Scientist: One valine on our target, large ribosomal subunit protein bL21 from Eubacteriales, meets the binder through both its side chain and its backbone. The binder is a 90-residue helical minibinder.

Target: MYAVLKTGGKQYRVQEGDVIYVEKLDAEVDSTVELEEVLAVGTDAGIKVGAPVVAGAKVVAKVAAQGKAKKVIVFKYKAKKDYRRKNGHRQPYTKLVIEKIEA

Starting binder: GAEDVRRIAAGINRVQEIIAELRRVVAGMGSPRAERLIRELEAALQRIAEHFIIAIPRGGLTRRDVEELSRDIRRTFDRARRLVEEFRRQ

Predicted complex (target, then binder):
């Protein structure tokens, strides 16, 4: 069984036990979150897609960590100064462990 | 718009239902041809579903998306329906 979930404007194809890194969620480490924006669910019996979400589907995940991604360096031609991207451009993320796909 | 999203999703889910019916009809036959045909239908549906899922987060379905998805859904459904009828007569 897999689910395609949407969070933070991005899509993730997940199975139970997967670890994903999503846009920061306001949740405590070690808490459980329920992700209800499920776009599709796939099983051995086939695929079901939502319009746009699959009614009654959710993904239960544990918050394993809150952090910031590695610094991203974006090179521009020499006419631009990009010090803000180099000094503080770290994307906050939430590390989730997928515990259950309910569909 | 939102109506197009609902209609396309319903169409995809109907194709999944008819393919599942085809699998039940051919269950136990041991037909390599039936297995090949079902795999082709499943692959077509997978491509349709992926196209649909990718399009939604980008602000919905364009007119081209609706036209392509609708055509592919109808073609795949009609093919699956004919195969159900064919194999039931065996």
């Amino acid at each position: 069984m897999y689910a395609v979930l949407k969070t933070g404007g991005k899509q993730y194809r997940v199975q139970e036990g997967d670890v994903i890194y999503v846009e920061k969620l306001d949740a405590e480490v070690d808490s459980t979150v329920e992700l209800e924006e499920v776009l599709a669910v796939g099983t051995d019996a086939g695929i079901k897609v939502g319009a746009p979400v699959v009614a009654g589907a959710k993904v239960v995940a544990k918050v394993a960590a809150q952090g910031k991604a590695k610094k991203v360096i974006v090179f521009k031609y020499k006419a631009k100064k990009d010090y803000r991207r180099k000094n503080g451009h770290r994307q906050p993320y939430t590390k989730l462990v997928i515990e259950k796909i309910e569909a | 718009g939102a109506e197009d999203v609902r209609r396309i999703a319903a169409g995809i889910n109907r194709v999944q239902e008819i393919i599942a019916e085809l699998r039940r009809v051919v269950a136990g036959m041991g037909s390599p041809r039936a297995e090949r045909l079902i795999r082709e239908l499943e692959a077509a549906l997978q491509r349709i579903a992926e196209h649909f899922i990718i399009a939604i987060p980008r602000g919905g379905l364009t007119r081209r998306d609706v036209e392509e998805l609708s055509r592919d859904i109808r073609r795949t459904f009609d093919r699956a329906r004919r195969l159900v009828e064919e194999f039931r007569r065996q």

Colleague: That is target V49. Binder helices 1 and 2 both contact its strand and the following loop, and helix 2 also reaches target Q11. All structures and binding verdicts here come from computation, not experiment.

Scientist: Does binding survive the paired swaps I12M and Q16Y intact?

Colleague: No, it is predicted to weaken sharply. On helix 1, I12 rests against target V49, while Q16 hydrogen-bonds to the backbone of target A45 and I47. The variant has no reliable pose, and this step cannot separate the swaps.

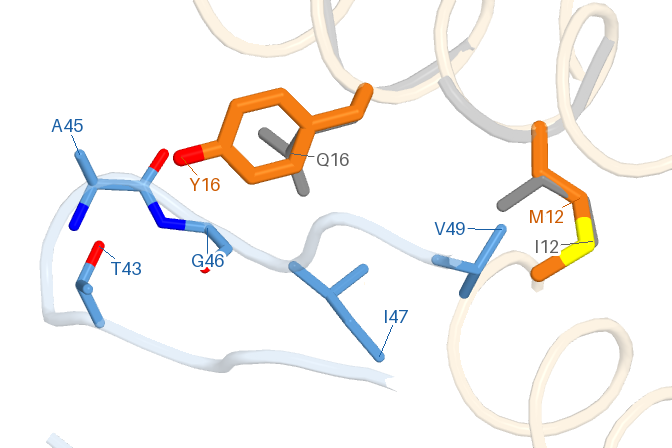
I12M and Q16Y overlaid on the earlier pose, with old side chains gray, new ones orange, and target residues including A45, I47 and V49 blue. Each close-up shows one of several predicted models, with close polar atoms joined by dashes; the text follows the consensus of the predictions, so the two can differ.

Scientist: True or false: with Q16W alone, the binder no longer binds as well as the start.

Colleague: True, predicted binding is far poorer, with no trustworthy placement. Tryptophan may be too bulky to approach the target backbone around G46 as glutamine does.

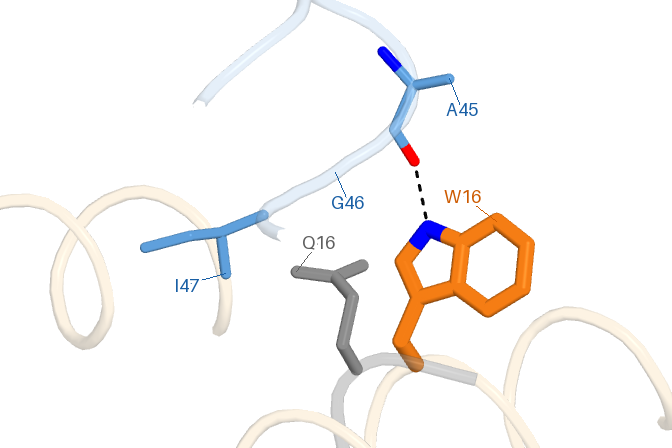
Q16W beside target A45, G46 and I47.

Scientist: Is F52G an improvement or a regression?

Colleague: A large predicted regression. F52, on helix 2, lies against target V49, and the glycine variant finds no dependable pose. Glycine removes that hydrophobic cover and may also loosen the helix.

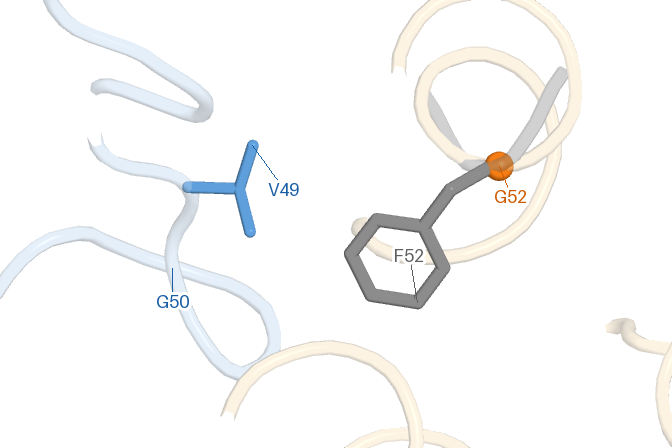
F52G overlaid on the earlier pose, near target V49 and G50.

Scientist: Where does Q16S with Q46M land relative to the start?

Colleague: Above it in predicted binding, so both swaps carry forward. S16 keeps the backbone bond to target I47 but loses the one to A45. On helix 2, M46 packs against target I47, which Q46 only grazed, and binder A49 joins in. Better burial of that isoleucine may help, though neither swap can take sole credit.

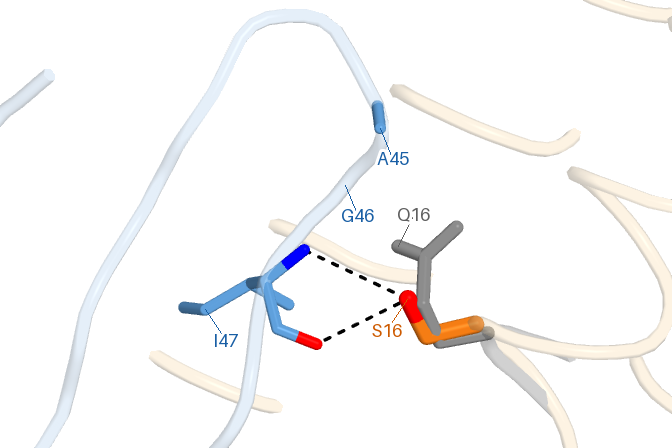
Q16S with target A45, G46 and I47.

Scientist: Does binding hold up under V5L and S16E?

Colleague: No, modelled binding falls steeply, leaving no credible pose. V5, on helix 1, had touched target A51, and S16 had bonded to target I47. Leucine might crowd the loop, or glutamate's charge might suit the backbone poorly.

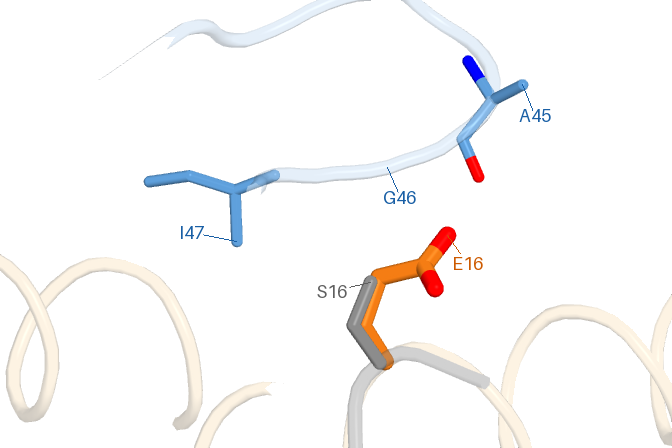
S16E near target A45, G46 and I47.

Scientist: True or false: I12L with I56V binds less well than the best design so far.

Colleague: True, and by a wide computed margin. I12 had met target V49, and I56, on helix 2, target P52. With no reliable new pose, I can only infer that shape matters at one or both positions, since both stay hydrophobic.

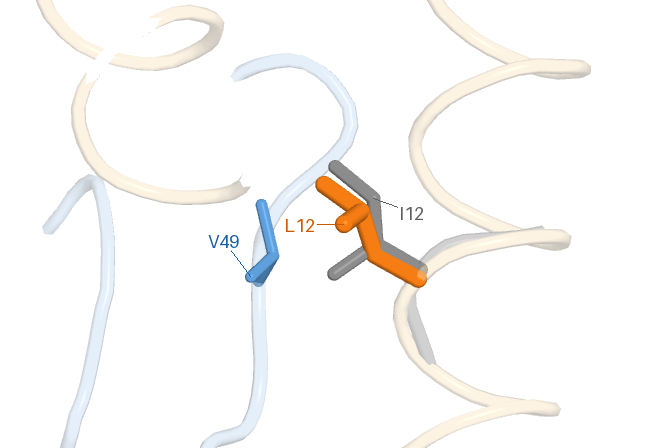
I12L beside target V49.

Scientist: For binding, is F52Y a gain or a setback?

Colleague: A large predicted gain, and it is kept. The ring still covers target V49, and tyrosine adds a hydrogen bond to the backbone of target G50. Its hydroxyl plausibly anchors the ring without sacrificing any packing.

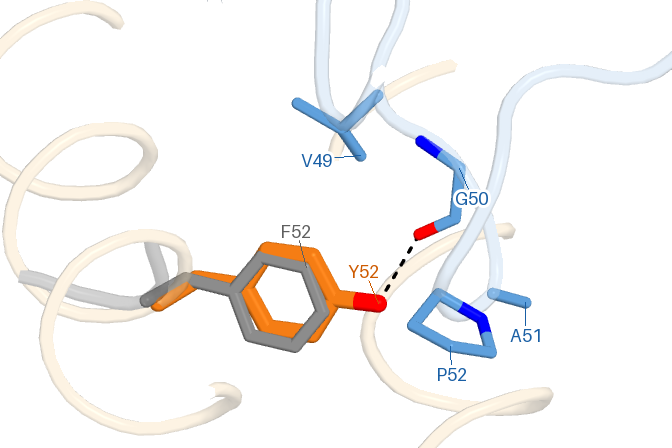
F52Y with target V49, G50, A51 and P52.

Scientist: Where does V5S stand against the best design so far?

Colleague: Below it, by prediction. Valine nestles against target A51, whereas serine hardly reaches it. That alanine's methyl group probably prefers a nonpolar partner.

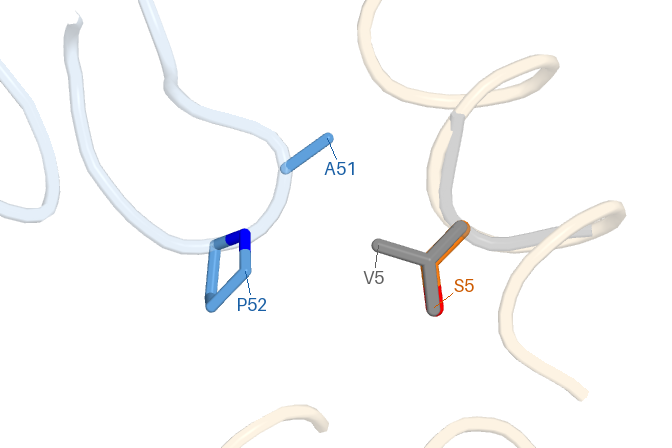
V5S near target A51 and P52.

Scientist: Does binding come through I53R intact?

Colleague: No, it is expected to weaken. This helix 2 position keeps its backbone hydrogen bond to target Q11, but trades packing on target A40 for V4. A charged group may be costly among those nonpolar residues.

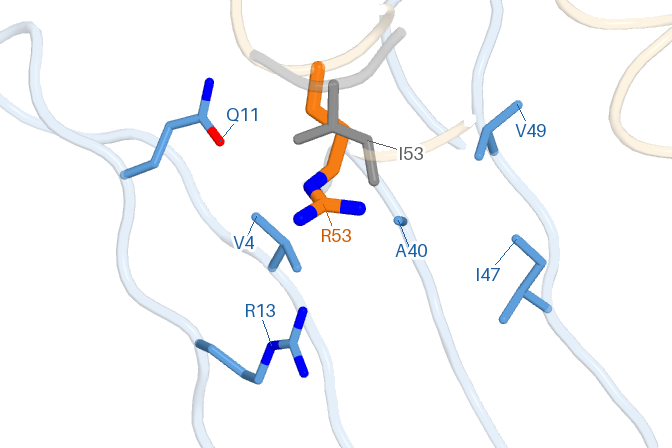
I53R among target V4, Q11 and A40.

Scientist: True or false: A49W falls short of the best design so far.

Colleague: True, far short in predicted binding, with no convincing pose. In the current design A49 only brushes target I47 and V49, but light contact need not mean room for a tryptophan.

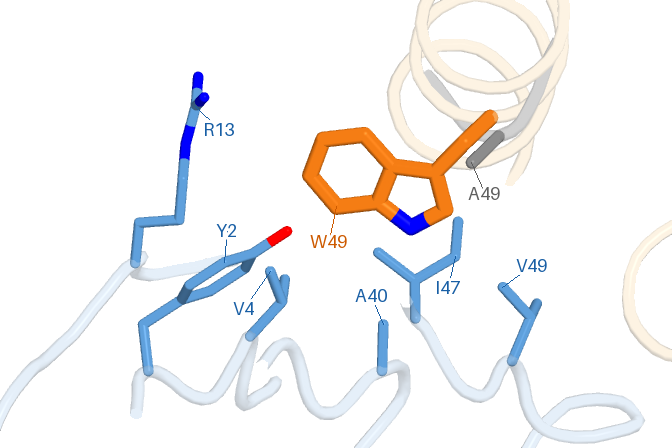
A49W with target residues including A40, I47 and V49.

Scientist: Is M46L an improvement or a regression?

Colleague: Neither; it is computed to perform on par, and M46 stays. Leucine gives up the packing on target I47 and merely skims target Y2. The contacts don't explain why that costs so little.

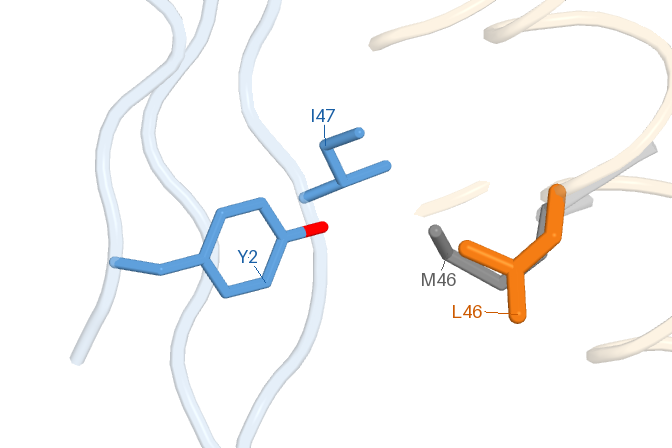
M46L near target Y2 and I47.

Scientist: Where does P57V land?

Colleague: Far above the best design so far in predicted binding, so it carries forward. Proline touched target Q11, and valine contacts both K10 and Q11. Nearby, binder I53 gains packing on target V4 but loses its backbone bond to Q11, while binder I56 picks up target L39. Removing proline may let helix 2 settle more closely against these strands.

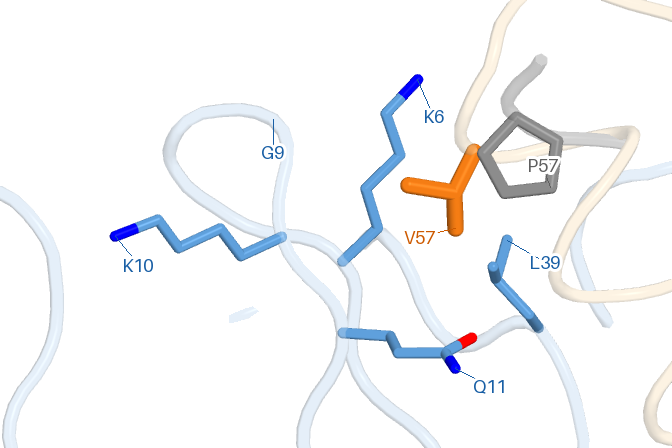
P57V with target residues including K10, Q11 and L39.

Scientist: Does binding survive N13W?

Colleague: No, the prediction is much weaker. N13, on helix 1, lies against target K48 and hydrogen-bonds to the V49 backbone. Tryptophan contacts target I47 and K48 but loses that bond, and binder I56 slips off target L39. Added bulk seems a poor substitute for the bond.

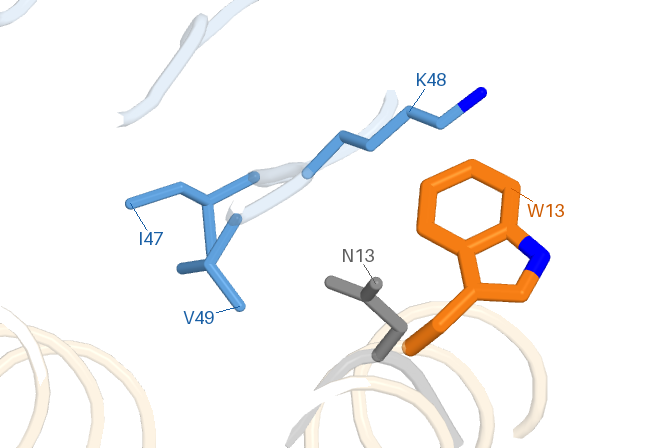
N13W beside target I47, K48 and V49.

Scientist: True or false: N13Q binds less well than the best design so far.

Colleague: True, as modelled. Glutamine keeps the amide, yet loses the bond to target V49 and only grazes I47 and K48. Its extra methylene probably puts the amide out of position.

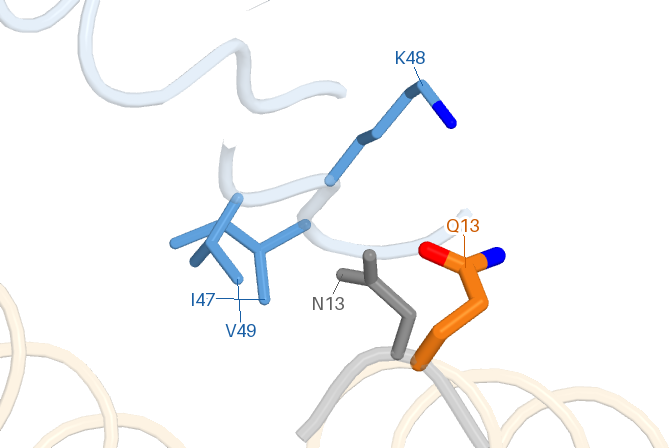
N13Q beside target I47, K48 and V49.

Scientist: Do L45F and I54F together move binding forward or back?

Colleague: Back, in the prediction. On helix 2, F45 meets target I47 as leucine did, but binder M46 loses its hold there. Position 54 goes from brushing target Q11 to no lasting contact. The ring at 45 might displace M46, though this step isolates neither swap.

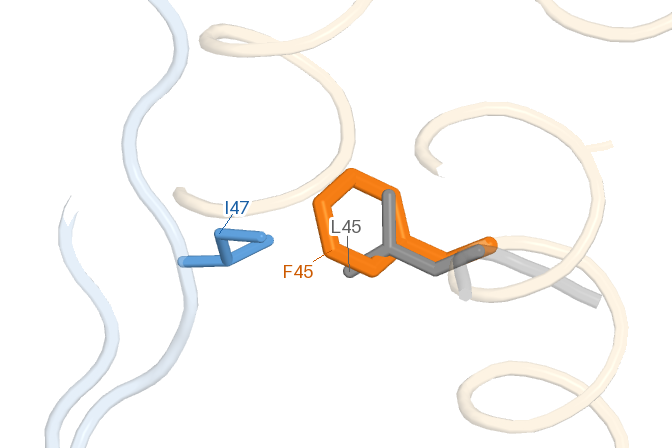
L45F next to target I47.

Scientist: Where does L45M fall relative to the best design so far?

Colleague: On par in computed binding, so L45 stays. Both side chains rest on target I47, suggesting that either flexible hydrophobic residue serves.

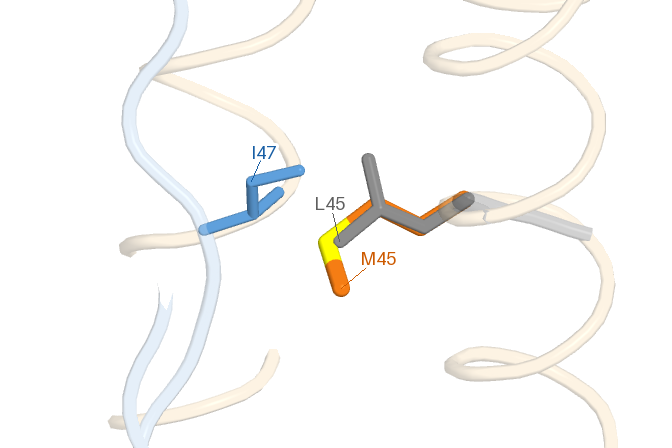
L45M next to target I47.

Scientist: Which design comes out best overall?

Colleague: The one carrying Q16S, Q46M, F52Y and P57V. Its interface is confidently modelled, and its predicted binding is far better than the start's.

Final binder: GAEDVRRIAAGINRVSEIIAELRRVVAGMGSPRAERLIRELEAALMRIAEHYIIAIVRGGLTRRDVEELSRDIRRTFDRARRLVEEFRRQ

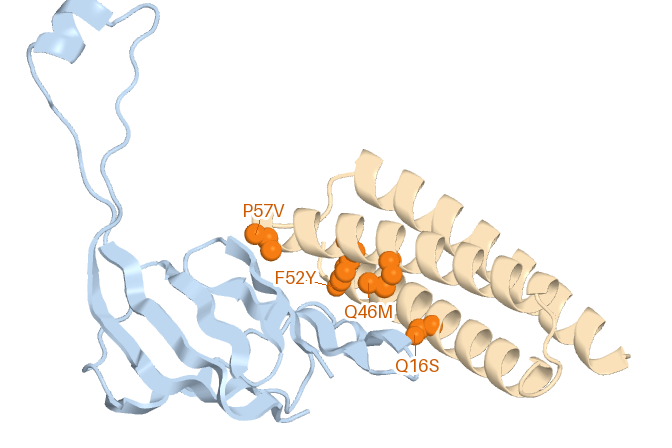
The final complex, with the target pale blue, the binder pale orange, and side chains that differ from the start as orange spheres.

Scientist: So what does this target want from a binder?

Colleague: The predictions favor hydrophobic cover from target I47 to P52, combined with hydrogen bonds to that stretch's backbone. Binder S16, N13 and Y52 supply those bonds, to target I47, V49 and G50 respectively. Asparagine's length appears important at 13, as does a ring bearing a hydroxyl at 52.

For packing, they favor binder V5 and A9 at target A51, binder I12 at target V49, and leucine or methionine at binder 45 and 46, near target I47. Further along helix 2, the branched hydrophobics I53, I56 and V57 cover target V4, L39, P52, K10 and Q11.

They disfavor tryptophan at binder 13, 16 or 49, glutamine at 13, serine at 5, glycine at 52, arginine at 53 and proline at 57.